Designing an antibody Fv against a Nocardioides transcriptional regulator domain

The target is a transcriptional regulator domain-containing protein from unclassified Nocardioides, possibly shown here as one domain of a longer chain. Proteins of this class help control which genes are switched on.

Target sequence: MQDVRLDPDTRRTWRGSEEIVLSHKEFELVYALMCRAGDIVSRDELMRDVWQTTFWTSSKTIDVHLGWVRRKLGDDSRHPRLITTIRGHGLRFETEDQTS

The binder is an antibody Fv, a heavy variable domain (H:) paired with a light one (L:).

Starting design: VH: QVQLQQSDAELVKPGASVKISCKASGYTFTDYLMHWVKQKPEQGLEWIGYINPDLGYTKYNEKFKGKATLTADKSSSTAYMQLNSLTSEDSAVYFCKMGKSGYWGQGTTLTVSS VL: DIVMTQSQKFMSTSLGNRVSVTCKASQNVLEFLAWFQQKPGQSPKTLIYSASTRYSGVPDRFTGSGSGTDFTLTINNVQSEDLAEYFCQQHLSSPSTFGGGTKLEIK

Predicted complex (target, then binder):
């Protein structure tokens, strides 16, 4: 999806030809979003899938990890090209639009 | 350019299963979710679900869980939908659709006849 | 589920006229709405995505407008090839849902 590639067996990540070292939770966050690329993934769904919790949900945990992921992947938080925040609804891993 | 070529019409008996294929060309198959849609005359369009052909992840409309199974084969750029335990309510035209960019396959007519 | 309502099931018009097809969502869907055209005997074709962005190759006489709950597809200078059924679809909330369709006839 875009030039990001994940290997779930080895838990390795690349942006283009450069390997990017993600922490365990950073990888799981990117993987959950990329599995559903183009779809909106709610913060509740991310807490369940990545942090295995439904009781004490803190969106700040997601935001902190998202900030780290964006920095490591070279994604701009103000004008993101990879991961977009859909305010009030969740996060979306962007797909390349075929309209040209 | 982009083309989604679906398998031919099927006539099947109640209780059987069918597997509909959707072969993609003209774009990178693994870059987009593949959606499936059901169309019945007079009843309109219903979203069935999607598959991520790269990572194998599937998401289903609850109405179709247990009825539909989505798979993909990266080496042939082909997505598949299997429909189980067929009844007359499953008689419809089924479409594959490439992600949000919106190219549609030509449709596969399924007729379930006793 | 978000219900998408196209209140006009049938519309009839003449060549060169302007028509508007409406679509109403039961809940706020932001701009995550698409329009598509299905000509008799054919598969659907995407016209508009993100409420107002034309898909590649779609004539500029097709315009989409609206956000939130009220959306409109406007066809200016209607041509004979515009004989079709027009559907809206929201893709903000799962399950994605479609309007019931509006059939356009050209006299």
């Amino acid at each position: 999806m875009q030039d990001v590639r994940l290997d779930p067996d080895t838990r390795r990540t690349w942006r283009g030809s450069e390997e990017i070292v993600l922490s365990h939770k950073e990888f799981e966050l990117v993987y959950a979003l990329m599995c559903r690329a183009g779809d909106i993934v709610s913060r509740d769904e991310l807490m369940r899938d990545v942090w295995q919790t439904t009781f004490w949900t803190s969106s700040k945990t997601i935001d902190v990890h998202l900030g780290w992921v964006r920095r490591k992947l070279g994604d701009d938080s103000r004008h993101p090209r990879l991961i977009t925040t859909i305010r009030g609804h969740g996060l979306r891993f962007e797909t390349e639009d075929q309209t040209s | 350019q982009v083309q989604l070529q679906q398998s031919d019409a099927e006539l099947v008996k109640p209780g059987a299963s069918v597997k509909i294929s959707c072969k993609a060309s003209g774009y990178t198959f693994t870059d987009y979710l593949m959606h499936w849609v059901k169309q019945k005359p007079e009843q309109g369009l219903e979203w069935i679900g999607y598959i991520n052909p790269d990572l194998g992840y599937t998401k289903y409309n609850e109405k179709f869980k247990g009825k539909a199974t989505l798979t993909a084969d990266k080496s042939s750029s082909t997505a598949y939908m299997q429909l189980n335990s067929l009844t007359s309510e499953d008689s419809a035209v089924y479409f594959c659709k490439m992600g949000k960019s919106g190219y549609w396959g030509q449709g596969t007519t399924l007729t379930v006849s006793s | 589920d978000i219900v998408m309502t196209q209140s006009q099931k049938f519309m009839s018009t003449s060549l060169g006229n302007r028509v508007s097809v409406t679509c109403k969502a039961s809940q706020n869907v932001l701009e995550f709405l698409a329009w598509f055209q299905q000509k008799p005997g054919q598969s659907p074709k995407t016209l508009i995505y993100s409420a107002s962005t034309r898909y590649s190759g779609v004539p500029d006489r097709f315009t989409g407008s609206g956000s939130g709950t009220d959306f409109t597809l406007t066809i200016n200078n209607v041509q004979s090839e515009d004989l079709a059924e027009y559907f809206c679809q929201q893709h903000l909330s799962s399950p994605s849902t479609f309007g019931g369709g509006t059939k356009l006839e050209i006299k």

Residues are numbered sequentially along each chain, and those without a prefix belong to the target. The site combines a helix (Y31, M34, C35, R36), the loop after it (A37, D39, I40), strand residues I86, H89 and R92, and a second loop around T95 and E96. It is therefore part greasy, part charged. In the starting model the heavy chain covers the helix and first loop, while L:L30, L:F32 and L:L92 sit over I40, I86 and H89. Two spots look uneasy: H:D31 lies near E96 and H:K100 near R92, each a pairing of like charges.

Structures and outcomes alike were computed, not measured in a laboratory. Each step changed the reference, meaning the best design so far, and a variant replaced it only if it was predicted to be better.

1. The first step combined H:L55→F and H:K100→S. H:L55, in CDR-H2, rested against Y31, M34 and C35; H:K100, in CDR-H3, sat near the like-charged R92. The pair was strongly disfavored by the calculation, and the reference stayed as it was. The variant had no reliable predicted placement, so its new contacts cannot be read. Phenylalanine is bulkier than leucine and serine lacks lysine's charge, but the pair does not show which change did the harm.

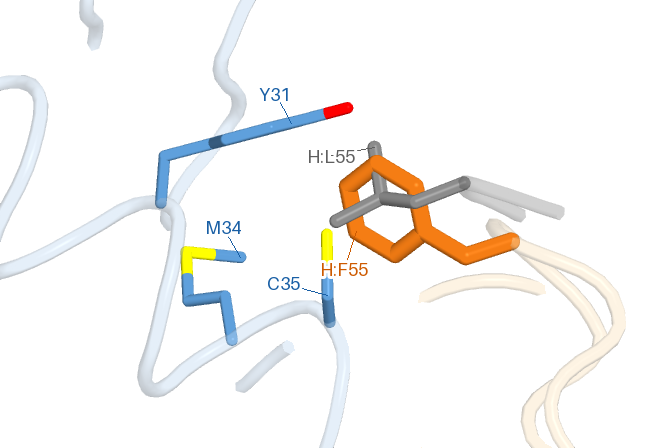
H:L55→F beside the target's Y31, M34 and C35, with the old side chain in gray, the new one in orange and target residues in blue. Dashes in these pictures mark polar contacts in a single prediction; a bond that most other predictions lack is treated as absent in the text.

2. Next came H:T30→N and H:N52→D. H:T30 made only slight contact with M1. H:N52, in CDR-H2, hydrogen-bonded to the backbone of M34 and C35 and lay against C35. This pair was also strongly disfavored, and the reference was kept. No dependable pose emerged. Aspartate is about the size of asparagine but negatively charged, so the charge may be what this spot rejects, though H:T30→N could have contributed.

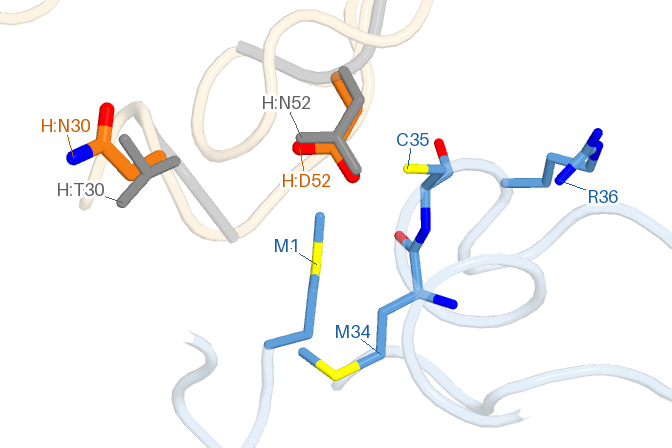
H:N52→D and H:T30→N, laid onto the earlier design's pose, near the target's M1, M34, C35 and R36.

3. This step moved to CDR-L2 with L:Y55→N and L:S56→A. L:Y55 had no steady contact with the target, and L:S56 only grazed S100. The calculation saw almost no difference, so the reference did not change. Neither new residue made a steady contact. That fits two positions at the margin of the modelled interface, where there was little to lose.

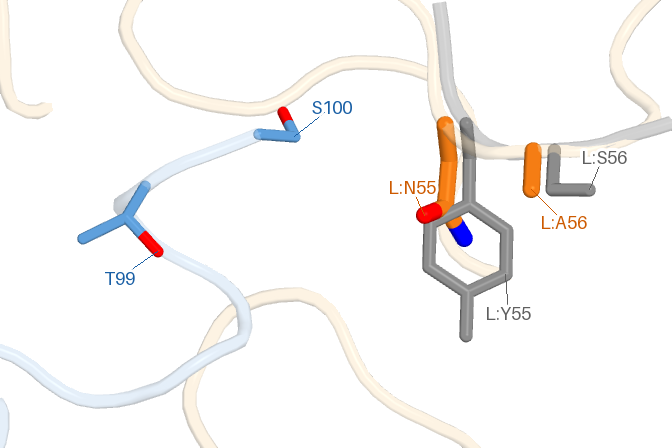
L:Y55→N and L:S56→A near the target's T99 and S100.

4. Two CDR-H1 changes followed: H:D31→N, which removes the negative charge near E96, and H:L33→W, which puts a large aromatic ring where leucine had nestled against A37. The calculation came down heavily against the pair, and the reference held. The pose was not trustworthy. Relieving a charge clash did not rescue the design, and tryptophan's bulk is a plausible cause, though not an isolated one.

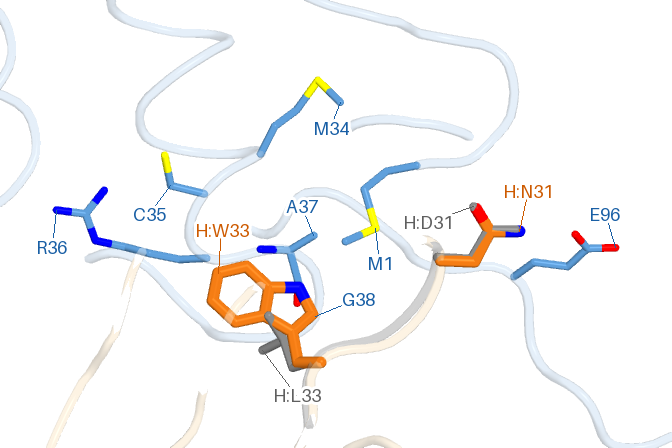
H:L33→W and H:D31→N, laid onto the earlier design's pose, near the target's M1, M34, C35, R36, A37, G38 and E96.

5. H:K59→R was paired with L:L30→F. H:K59, in CDR-H2, formed a salt bridge with D39, and L:L30, in CDR-L1, lay against H89. Arginine keeps the positive charge; phenylalanine keeps the greasy character but adds size. The result was strongly disfavored, leaving the reference in place. Without a clear pose, the most that can be said is that both newcomers are bulkier, and either may have fitted poorly.

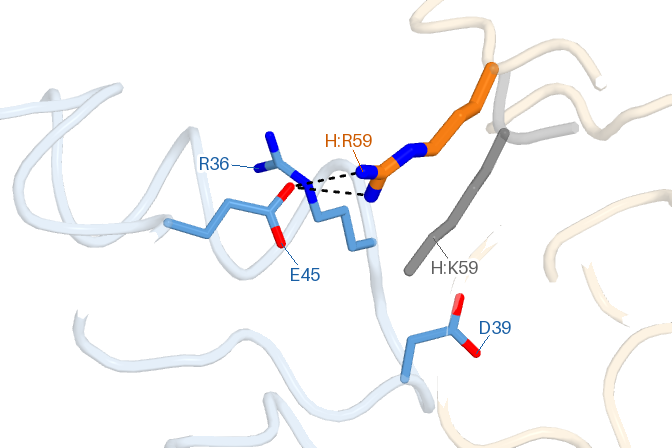
H:K59→R near the target's R36, D39 and E45.

6. H:L33, the leucine against A37, was now changed to asparagine, alongside L:V29→L at a position with no steady target contact. The calculation disfavored the pair plainly, though less severely than many others, and the reference stood. H:N33 did gain a hydrogen bond to the backbone of A37, and H:K100 came to rest on G38. The likely cost is the greasy contact that leucine had provided, which one polar bond may not repay.

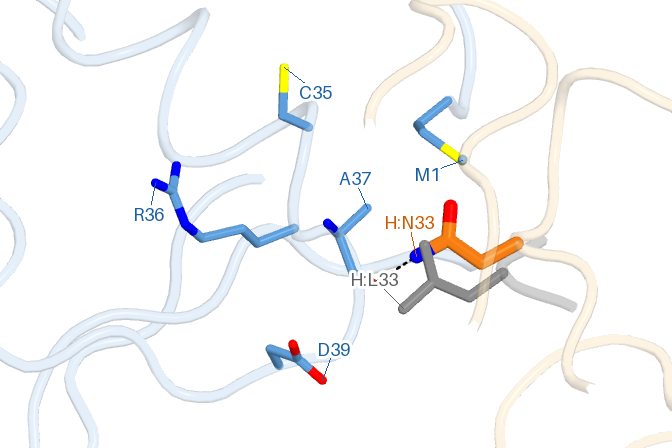
H:L33→N near the target's M1, C35, R36, A37 and D39.

7. The same leucine was then replaced by a charged residue, H:L33→E, together with L:S56→A. This combination was strongly disfavored, and the reference was retained. The model no longer placed the binder reliably. L:S56→A had been harmless in step 3, so suspicion falls on the glutamate: a negative charge is a poor substitute for a greasy side chain beside A37.

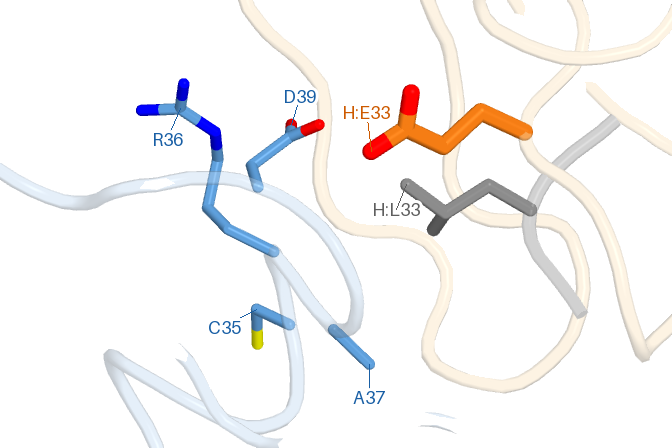
H:L33→E near the target's C35, R36, A37 and D39.

8. H:Y57→W and L:F32→L were tried together. H:Y57, in CDR-H2, lay over C35 and R36 and hydrogen-bonded to R36; L:F32, in CDR-L1, covered I40 and I86. The verdict was heavily unfavorable, so nothing was carried forward. The new contacts could not be determined. Tryptophan may be too large for the tyrosine's place, but the smaller leucine on the light chain could equally be at fault.

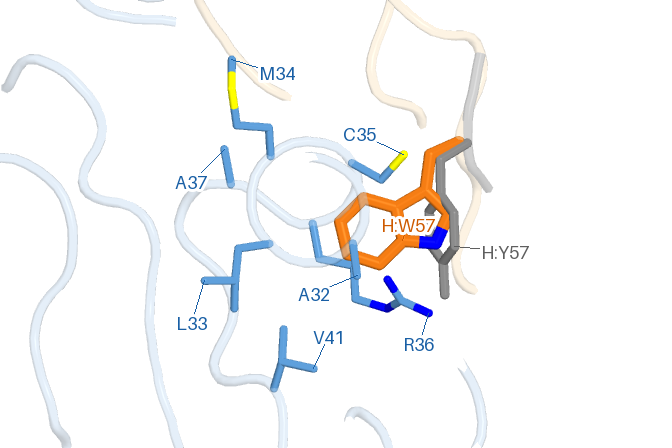
H:Y57→W, laid onto the earlier design's pose, near the target's A32, L33, M34, C35, R36, A37 and V41.

9. H:Y27→L and H:Y50→Q came next. H:Y27 had no steady target contact, while H:Y50, in CDR-H2, both covered D39 and hydrogen-bonded to it. The pair was strongly disfavored, and the reference remained. No firm pose was found. Glutamine is polar but lacks the aromatic ring, so lost contact surface at D39 is a reasonable guess.

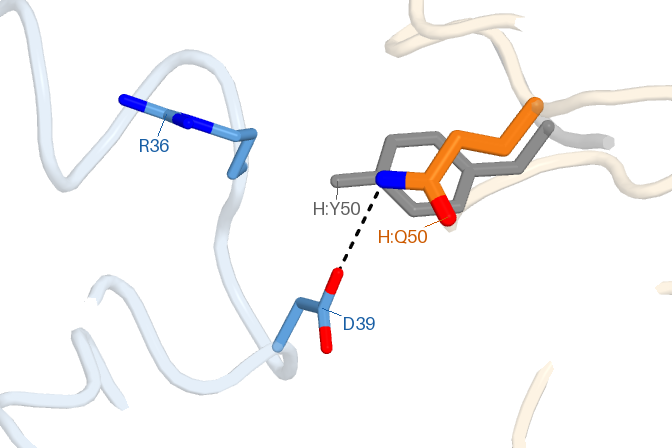
H:Y50→Q near the target's R36 and D39.

10. H:Y27→K was combined with H:N52→H, a second test of the asparagine bonded to the helix end. Again the calculation was strongly against the change, and the reference survived. This time the contacts were visible: H:H52 kept its bond to the M34 backbone and its contact with C35 but lost the bond to the C35 backbone, while H:K27 touched nothing steadily. So small a loss does not fully explain so large a penalty.

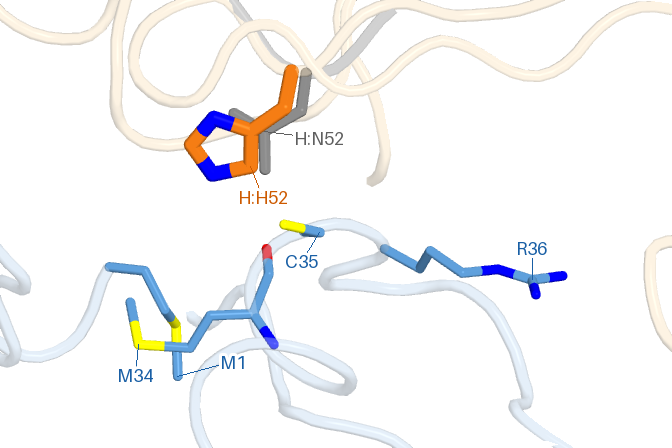
H:N52→H near the target's M1, M34, C35 and R36.

11. H:Y57→F removed only the tyrosine's hydroxyl, and L:L92→I reshaped a CDR-L3 side chain resting on H89. The two designs came out nearly level, so the reference was not replaced. H:F57 still covered C35 and R36 without the hydrogen bond to R36, and L:I92 stayed on H89. The aromatic ring appears to matter more here than the hydroxyl.

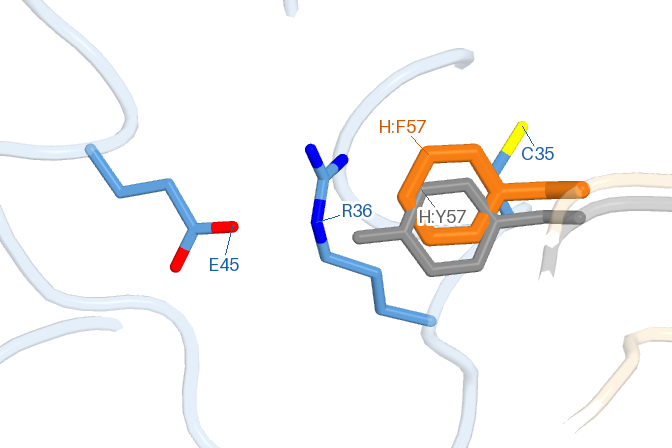
H:Y57→F near the target's C35, R36 and E45.

12. H:L55→F returned, now with H:S101→N in CDR-H3 instead of the change at H:K100. H:L55 still covered Y31, M34 and C35, and H:S101 only brushed D97. The calculation favored this pair, which became the new reference. H:F55 kept those three contacts and reached L6 and P8 as well, while H:N101 grazed Q98 and H:K100 settled on G38. The wider greasy contact is a likely source of the gain, though H:S101→N may have helped.

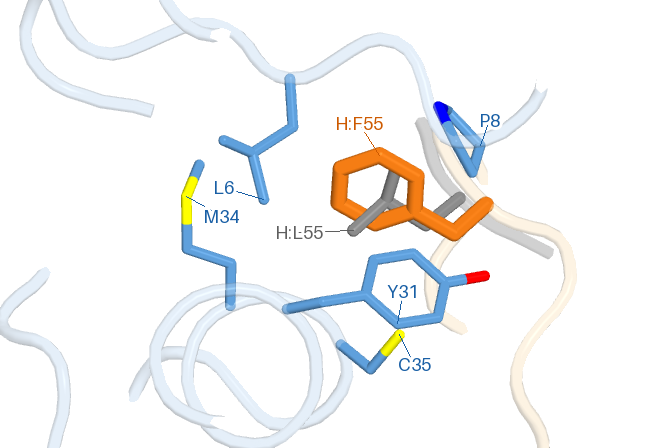
H:L55→F near the target's L6, P8, Y31, M34 and C35.

13. On this new reference, H:Y57→Q was tried with L:L92→I. The tyrosine still covered C35 and R36 and bonded to R36; L:L92 now touched I40 and H89. The pair was strongly disfavored and not kept. H:Q57 reached only C35, and contacts by H:F55 with L6, H:K100 with G38 and L:F32 with I40 were lost too. Since L:I92 held its contacts and had been tolerated in step 11, losing the aromatic ring at 57 is the likelier cause.

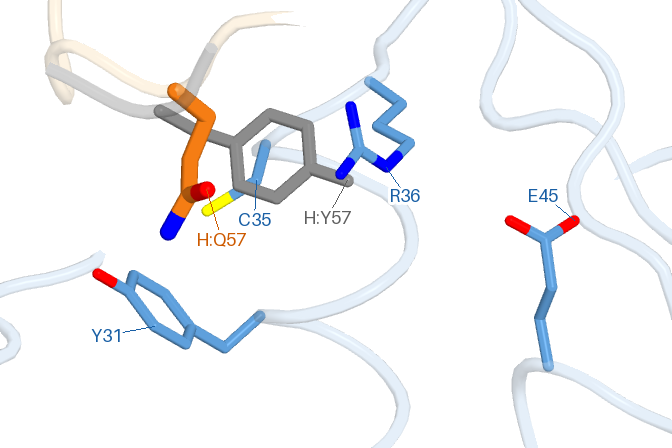
H:Y57→Q near the target's Y31, C35, R36 and E45.

14. H:L33→N was paired with H:Y57→R. H:L33 now rested on both R36 and A37, and H:Y57 kept its contacts with C35 and R36. The outcome was strongly disfavored, with the reference unchanged and the variant's pose unclear. H:L33→N had already looked costly in step 6, and arginine would bring a positive charge towards R36, so both changes are suspects.

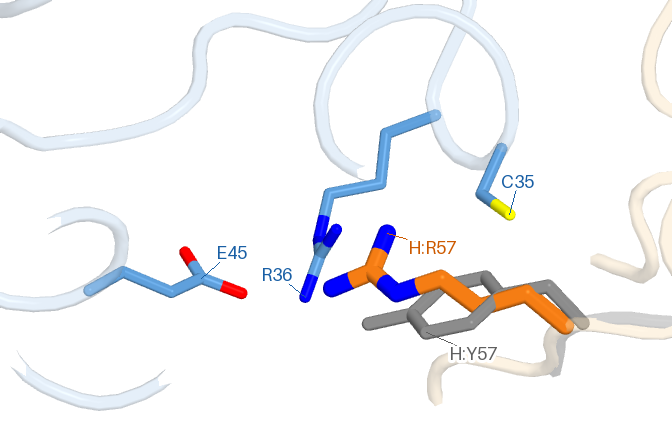
H:Y57→R, laid onto the earlier design's pose, near the target's C35, R36 and E45.

15. H:Y57→N shortened the side chain over C35 and R36, while L:Y49→L altered a framework residue without steady target contact. This too was strongly disfavored, and the reference stayed. The pose could not be trusted. Asparagine is small and has no ring to cover the helix end, which agrees with the glutamine result, although L:Y49→L was not tested separately.

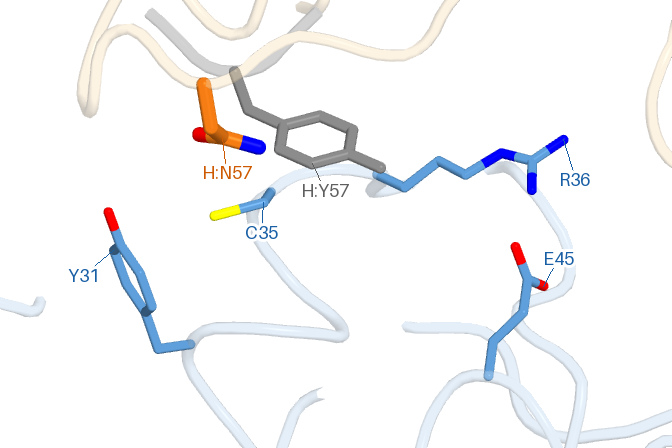
H:Y57→N near the target's Y31, C35, R36 and E45.

16. H:D31→L and H:K100→N were made together. H:D31 now lightly touched M1 and T95. H:K100 lay on G38 and hydrogen-bonded to its backbone, despite the nearby positive charge of R92. The calculation strongly disfavored the pair, and the reference carried on. No dependable pose resulted. The shorter asparagine may not replace lysine's contacts at G38, but the loss of charge at H:D31 is an equally open explanation.

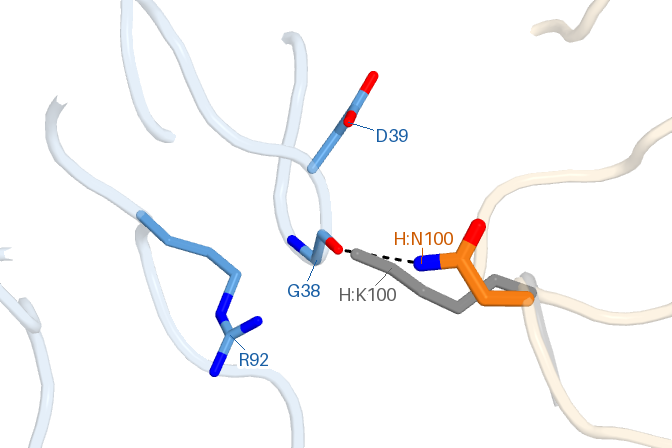
H:K100→N near the target's G38, D39 and R92.

17. H:G99→N gave a side chain to a CDR-H3 position with no steady contact, and L:F32→E swapped the aromatic residue over I40 and I86 for a negative charge. The calculation favored the pair, and it became the reference. H:N99 hydrogen-bonded to T95 and to the backbone of E96, and L:E32 formed a salt bridge with R92. H:Y32 also reached T99, and L:Y49 met D97 and Q98, while H:K100 lost its packing against G38. Opposite charges at R92 are a sensible reason for part of the gain, but the two changes were not separated.

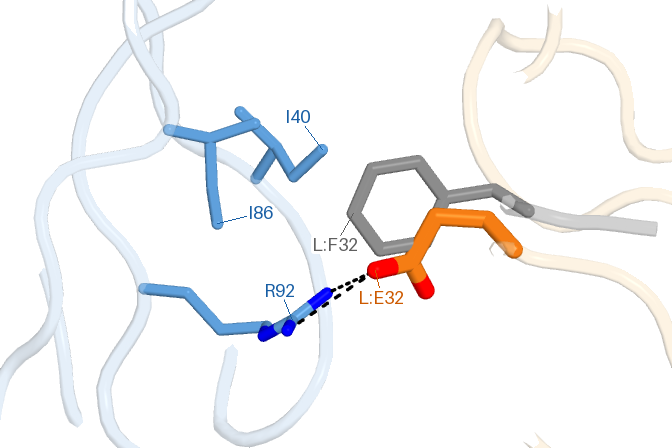
L:F32→E near the target's I40, I86 and R92.

18. H:Y50→D was combined with L:R54→N. H:Y50 covered R36 and D39 and bonded to D39; L:R54 hydrogen-bonded to Q98 through its own backbone. The pair was strongly disfavored, so the reference was left alone. H:D50 gained a salt bridge with R36 but faced the like charge of D39. H:K59 gave up D39 for E45, and L:N54 lost the bond to Q98. Placing a negative charge beside D39 probably hurt.

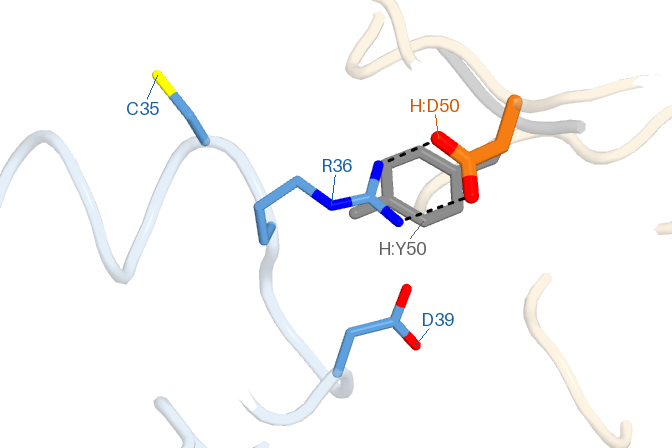
H:Y50→D near the target's C35, R36 and D39.

The best design overall is therefore the one from step 17, carrying H:L55→F, H:G99→N, H:S101→N and L:F32→E. It is predicted to be far better than the start, with a confident modelled interface.

Best design: VH: QVQLQQSDAELVKPGASVKISCKASGYTFTDYLMHWVKQKPEQGLEWIGYINPDFGYTKYNEKFKGKATLTADKSSSTAYMQLNSLTSEDSAVYFCKMNKNGYWGQGTTLTVSS VL: DIVMTQSQKFMSTSLGNRVSVTCKASQNVLEELAWFQQKPGQSPKTLIYSASTRYSGVPDRFTGSGSGTDFTLTINNVQSEDLAEYFCQQHLSSPSTFGGGTKLEIK

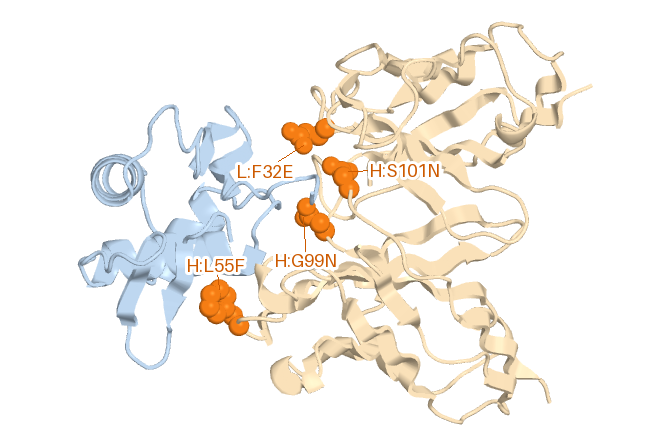
The whole final complex, with the target in pale blue, the binder in pale orange and the side chains that differ from the start as orange spheres.

What do the predictions favor against this target? At the helix end, they favor broad, greasy or aromatic contact. H:F55 suits the patch formed by L6, P8, Y31, M34 and C35, at least alongside H:N101 and with H:K100 intact. H:57 wants an aromatic ring of modest size: tyrosine and phenylalanine came out level, whereas the pairs containing tryptophan, glutamine, asparagine or arginine all fared badly. H:33 is best left as leucine, since every pair that made it polar, charged or much larger lost ground.

Around these sit more exacting polar positions. H:N52, bonded to the backbone of M34 and C35, had no good substitute among the changes tried. Tyrosine at H:50 and lysine at H:59 both engage D39, and the pairs that altered them were strongly disfavored. Keeping H:K100 also looks prudent, though it was only ever changed together with another residue.

On the other side of the site, the positive R92 appears to welcome a negative partner such as L:E32, and the 95–99 loop offers hydrogen bonds to polar residues such as H:N99 and H:N101. L:Y55 and L:S56 seemed dispensable at first, but both contact Q98 in the best design, so that early result may no longer hold.

The main things to avoid are negative charge beside D39, polar or charged replacements for the greasy residues over the helix end, and extra bulk where the fit is already close. Most changes were tested in pairs, so these lessons are best treated as hypotheses to test one change at a time.